Target, a Bacillus exonuclease or one domain of it: MKHLLIIDLESTCFKQGTEPRNFFSEIIEIGAVVLNTETFEIVEEYQTFVKPVLFPTLSEYCLHLTTIRQDEVNNGKSIKDAMNEIASLYNKYDCVFASWGFYDKKQFKQVCERFGVDYPFGHLHISLKHQHGTWIKQRPMGMERALKRHHLPLEGIHHRGIDDARNISKIASQMIHSGWNHEFMN

Starting design, a 65-residue minibinder: VLSEEQLYFIDDEVYIKFLKQFLEEKFPDKGVDVDEYIFSNDDDFEFDDEIDFEEFMSSLEEFLR

Predicted starting complex, target first:
Amino acid sequence: MKHLLIIDLESTCFKQGTEPRNFFSEIIEIGAVVLNTETFEIVEEYQTFVKPVLFPTLSEYCLHLTTIRQDEVNNGKSIKDAMNEIASLYNKYDCVFASWGFYDKKQFKQVCERFGVDYPFGHLHISLKHQHGTWIKQRPMGMERALKRHHLPLEGIHHRGIDDARNISKIASQMIHSGWNHEFMN
Amino acid sequence: VLSEEQLYFIDDEVYIKFLKQFLEEKFPDKGVDVDEYIFSNDDDFEFDDEIDFEEFMSSLEEFLR
Repeated sequence: MKHLLIIDLESTCFKQGTEPRNFFSEIIEIGAVVLNTETFEIVEEYQTFVKPVLFPTLSEYCLHLTTIRQDEVNNGKSIKDAMNEIASLYNKYDCVFASWGFYDKKQFKQVCERFGVDYPFGHLHISLKHQHGTWIKQRPMGMERALKRHHLPLEGIHHRGIDDARNISKIASQMIHSGWNHEFMN
Repeated sequence: VLSEEQLYFIDDEVYIKFLKQFLEEKFPDKGVDVDEYIFSNDDDFEFDDEIDFEEFMSSLEEFLR
């Protein structure tokens, strides 16, 4: 494969134990970069806010954690439109969906199922968090620790989807450049 | 029998199954929500520091055989 589609999601959330009845976490930001694994260049970026419909008012916890404002999500795209745009980006390149951990894949599947929207990716997914841990022979670690481990700067605002996607791509580039075998049998 | 390279490209569902089994076996009394740990959007869990990496990797290699 020639490209990684690296995605980081932000979602509606509450401090543990304060969730409203029947809470369902909804995507509110999609940050994505397409990394060329041969040149180590980001060849395209995508960012959108997504309007939550079940729990449209962001909690104080969510506002503080993500720095995403209520007006940004109020003006966000529908989940259907956002998924269509991601599908177009995914199909434009010969790429595999990647993220830092398993959360983003599970969140996409749950949201697509809940709202009756097609899951935009193929069956193959890469958790760069776990690939990184196995590759360096250390326990899986968060993105910020991994950046520090490789002397890479944390740029932008952590817990903003596009900034996190950019930072993840820097780790992925370092992994590939340093000899991580990123070619997959499929 | 898996090669060293195949160990690094483990299918998500296989890896998640291993991780659930490992955490449930090693930390049965901690009250840890295994699904919350595995699928958390948080970058760092303090619980990660309790995992013995040598034991984790040895168990993973055995699970994949």

The site combines exposed aromatic side chains with many basic ones. Target F102 lies on a helix with Y103, K105 and K106, and is covered by binder D12, Y15, I16, I38 and F39. The binder's first helix runs toward target Q131 and N181, while its later, acidic half meets the target's K137–G142 loop and R145. All structures and outcomes here come from computation, with no assay behind them.

The first design makes the substitution F56Y, in the binder's fifth helix, and ranks better than the start. The phenylalanine has no consistent partner, and the tyrosine only grazes target P140. A hydroxyl may suit a partly exposed position, but the contacts do not explain the gain. Y56 is carried forward.

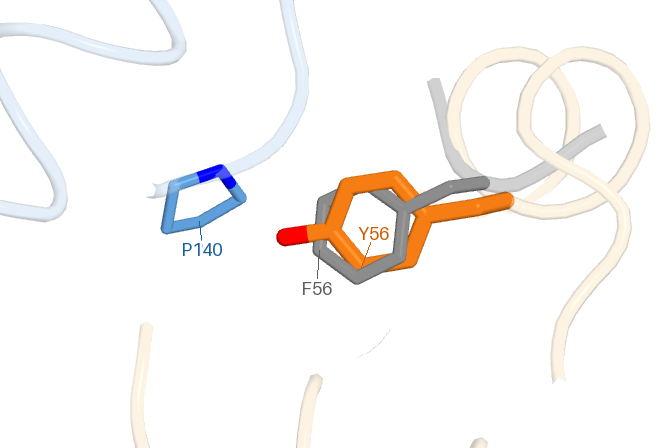
F56Y beside target P140, with the old side chain in gray, the new one in orange and target residues in blue. Only one of the repeated predictions is pictured each time, with dashes for its possible hydrogen bonds; the description keeps to bonds found in a majority of the models.

With F9Q, predicted binding is essentially unchanged. F9, in a binder loop, rests against target Q131 and F184, whereas glutamine finds no lasting contact. The pose shifts, and binder Y8 now reaches target Q131 and T134, which may offset the lost ring. The running best stays as it is.

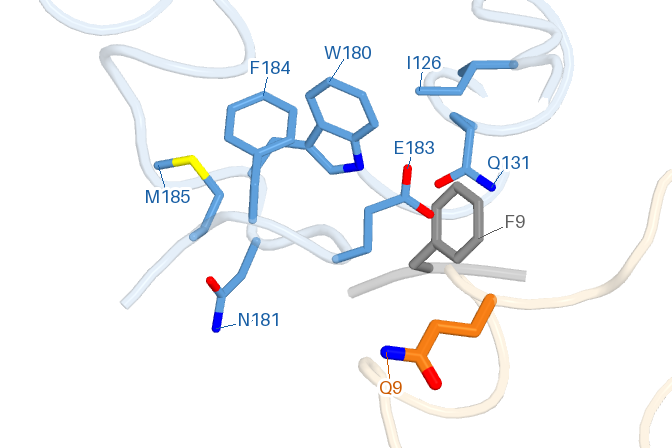
F9Q with nearby target residues, including Q131, W180 and F184.

Y15F and N41K together are favored by the calculation. In the second helix, Y15 lies against target H130, and phenylalanine there reaches target F102 as well. Loop residue N41 only leans on target Y103. Lysine keeps that contact and adds a salt bridge to target D8 and a hydrogen bond to the backbone of target L9. Both fuller aromatic packing and charge pairing are plausible gains, but neither is tested alone. Both substitutions join the running best.

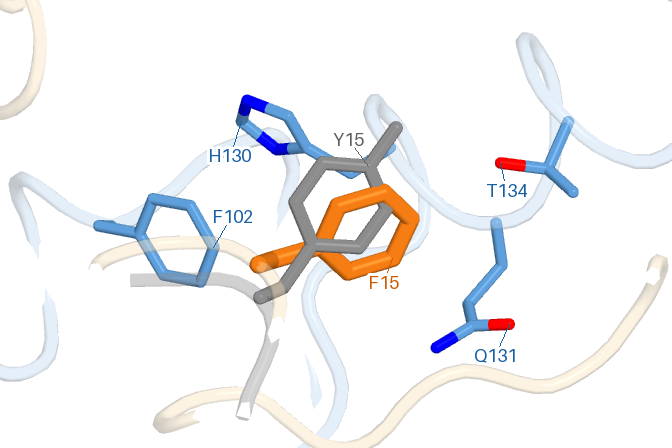
Y15F with target F102, H130, Q131 and T134.

F39D lowers predicted affinity sharply. F39, in the third helix, packs against target F102 and K106, and with aspartate the model cannot place the binder reliably. A short carboxylate might seem a match for the lysine, but it probably cannot replace the ring's nonpolar surface. F39 stays.

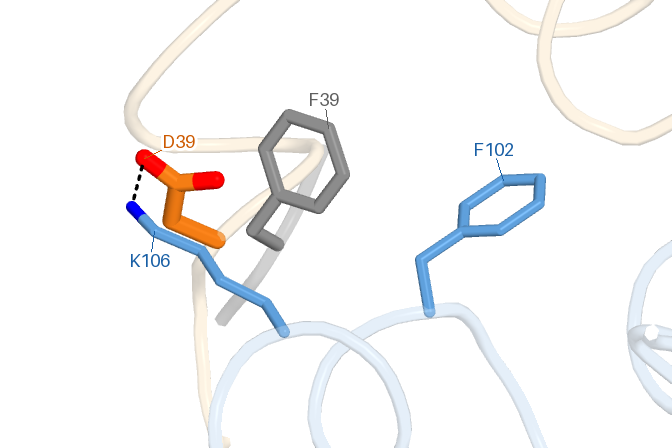
F39D with target F102 and K106.

F9G is predicted to strengthen binding. In the running best, F9 touches target Q131, W180, F184 and M185, while glycine only brushes the last two. Neighbors move in: binder Y8 settles against target Q131 and W180, and binder E4 against target F184. The ring is evidently dispensable, and since glutamine gave no gain, the extra room or backbone freedom of glycine may be what helps. G9 is kept.

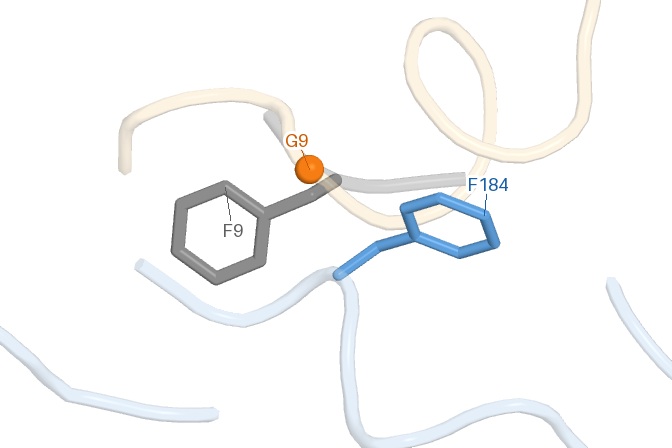
F9G near target F184, with the old binder laid onto the new pose.

Combining L7A with D44F ranks far worse, and no dependable pose emerges. L7, in the first helix, rests on target T134, and loop residue D44 lightly touches target G142 and R145. Alanine removes nonpolar surface, and phenylalanine puts a bulky ring where an acid sat near an arginine. Either could be responsible, and both are dropped.

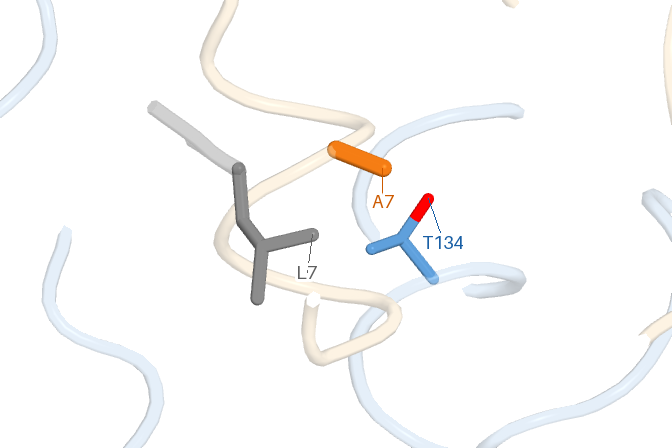
L7A near target T134, with the variant laid onto the earlier design's pose.

E4D makes no real difference to predicted affinity. E4, in the first helix, hydrogen-bonds to target N181 and lies against target F184. The shorter aspartate keeps the charge and the F184 contact but gives up the hydrogen bond, suggesting that this bond matters little. The running best retains E4.

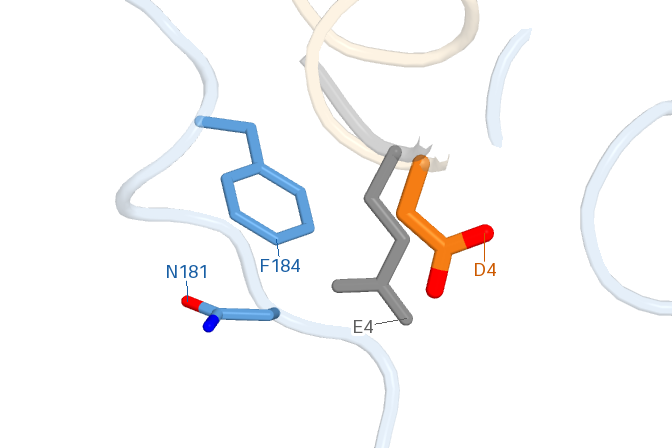
E4D with target N181 and F184.

S40I is strongly disfavored by the calculation. S40 makes only slight contact with target Y103, yet the isoleucine design has no reliable placement. The contacts do not account for so large a loss. A bulky, branched side chain may distort the loop between binder F39 and K41, so this could be an effect on the binder's own shape. S40 remains.

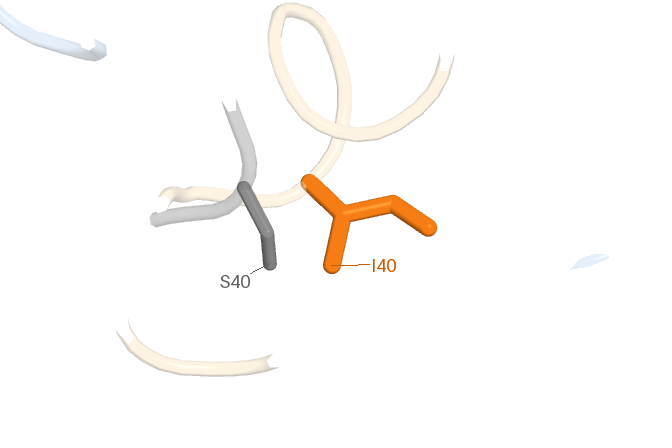
S40I, with the variant laid onto the earlier design's pose and no target residue close enough to draw.

With D12Y, predicted binding is greatly reduced. D12, in the second helix, forms a salt bridge with target K105, hydrogen-bonds to target H125, and packs against that histidine and target F102. Tyrosine lies against F102 and K105 but makes neither polar interaction. Added aromatic surface appears a poor trade for the carboxylate, and the substitution is discarded.

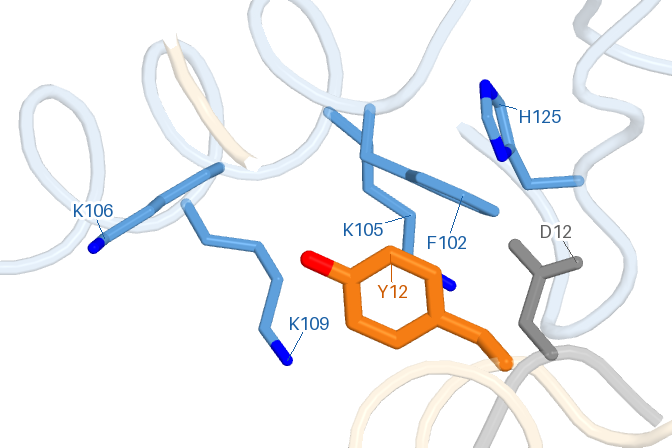
D12Y with target F102, K105, K106, K109 and H125.

D12V also ranks far worse than the running best. Valine is close to aspartate in size and packs against target F102, K105 and H125, but offers no charge or side-chain hydrogen bond. Binder E13 picks up a salt bridge to K105 without rescuing the design. Bulk alone therefore seems unlikely to explain the tyrosine result, and the position appears to need its polar chemistry. D12 stays.

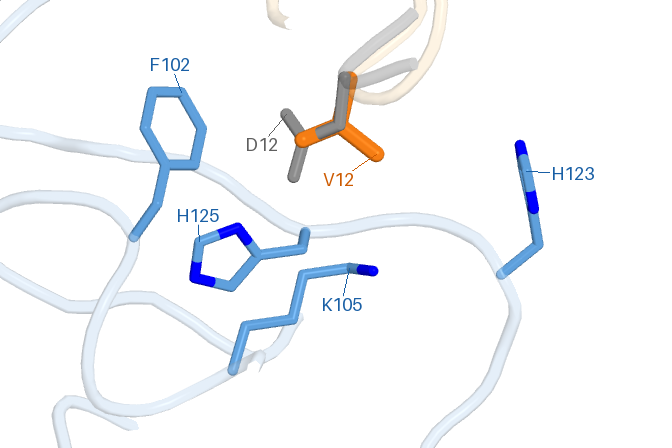
D12V with target F102, K105, H123 and H125.

F39V is predicted to weaken binding. Valine still touches target F102 and adds packing and a backbone-to-backbone hydrogen bond with target Y103, but it loses the phenylalanine's contact with target K106. The loss is milder than with aspartate, which suggests that nonpolar character does part of the job and the ring's reach does the rest. F39 is retained.

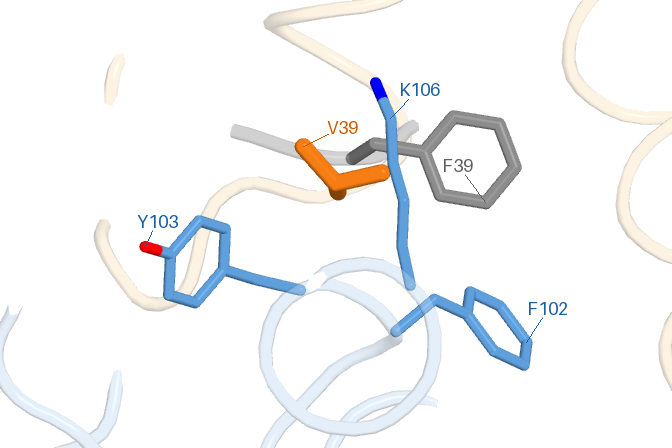
F39V with target F102, Y103 and K106.

When E4S and E5A are made together, predicted affinity decreases. Both first-helix glutamates lie against target F184, and E4 also hydrogen-bonds to target N181. Serine holds no stable contact, and alanine just skims N181. Lost packing or lost negative charge could explain the drop, and the two positions cannot be separated here. Neither substitution is kept.

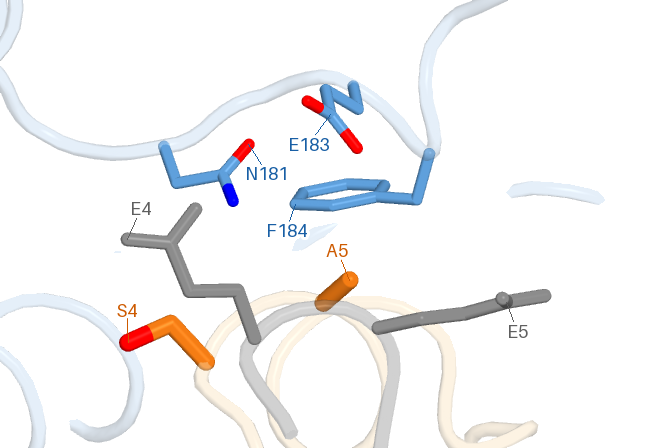
E4S and E5A with target N181, E183 and F184.

E4M ranks worse than the running best. Methionine rests on target T134, abandoning the glutamate's contacts with target N181 and F184. Since the shorter aspartate is tolerated, an acid that stays by F184 seems to matter more than side-chain length. E4 stays.

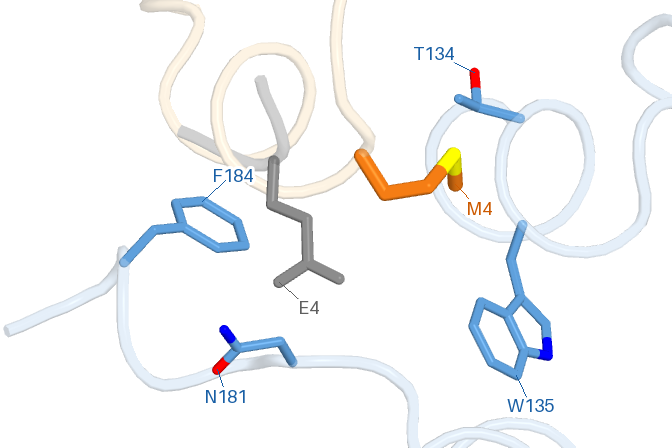
E4M with target T134, W135, N181 and F184.

F53S improves predicted binding. F53, in the fifth helix, lies against target K137 and Q138. Serine keeps the Q138 contact and hydrogen-bonds to the backbone of target R139. Binder Y56 now packs against R139, and binder M57 against K137. A small polar side chain probably suits this loop's exposed backbone and lets the helix settle more closely. S53 is carried forward.

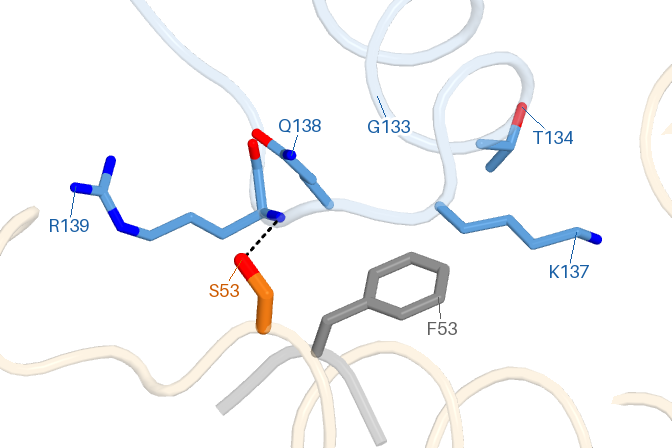
F53S with target G133, T134, K137, Q138 and R139.

L7E with D12Q is heavily disfavored by the calculation. L7 is in light contact with target Q131, T134 and K137, and glutamate finds no regular partner. Glutamine at position 12 keeps the contact with target F102 and hydrogen-bonds to the backbone of target S127, but loses target K105 and H125. That fits the other replacements of D12, although L7E may share the blame. Both are dropped.

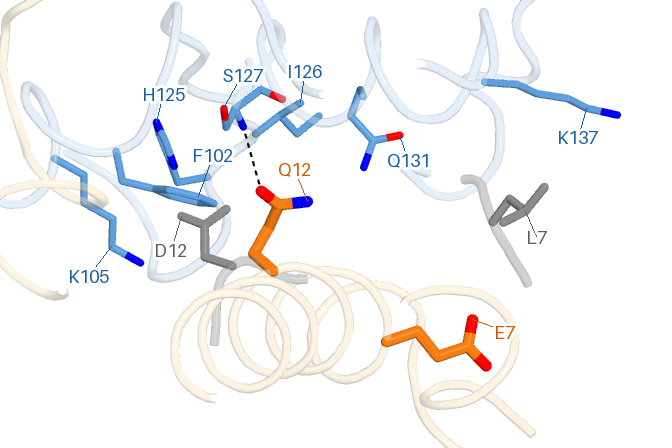
D12Q and L7E with target residues including F102, K105, H125, S127 and K137.

The best design overall carries F9G, Y15F, N41K, F53S and F56Y. It ranks far better than the start, and its interface is modelled with confidence.

Final design: VLSEEQLYGIDDEVFIKFLKQFLEEKFPDKGVDVDEYIFSKDDDFEFDDEIDSEEYMSSLEEFLR

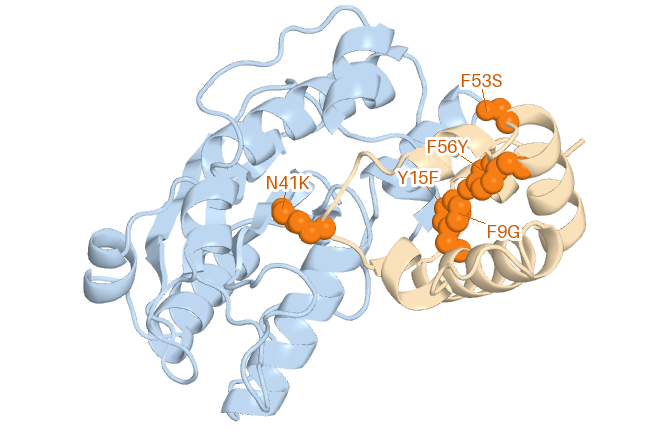
The final complex, with the target in pale blue, the binder in pale orange and side chains that differ from the start as orange spheres.

For this target, the predictions favor a nonpolar cluster around target F102, built from binder F15, I16, I38 and F39, with a large ring at position 39. Beside it they favor aspartate at binder position 12, paired with target K105 and H125. Binder K41 reaches the target's acidic D8 and E10, though its benefit is seen only together with F15. Binder D43, D44 and D49 supply acids for target K129, R139 and R145.

Along the target's K137–P140 loop, the calculation prefers a small hydrogen-bonding residue at binder position 53 and tyrosine at 56. Near target W180 and F184, it prefers glycine at binder position 9, with binder Y8 doing the packing. An acid is also favored at position 4, although E4 has no clear contact in the final model.

The changes to avoid, by these predictions, are neutralizing D12, shrinking or charging F39, putting a bulky branched residue at 40, and stripping the acids from the first helix. Replacing L7 or D44 also calls for caution, though each is tested only in a pair. A large ring is no automatic advantage here: it is favored over target F102, but smaller residues rank better at binder positions 9 and 53.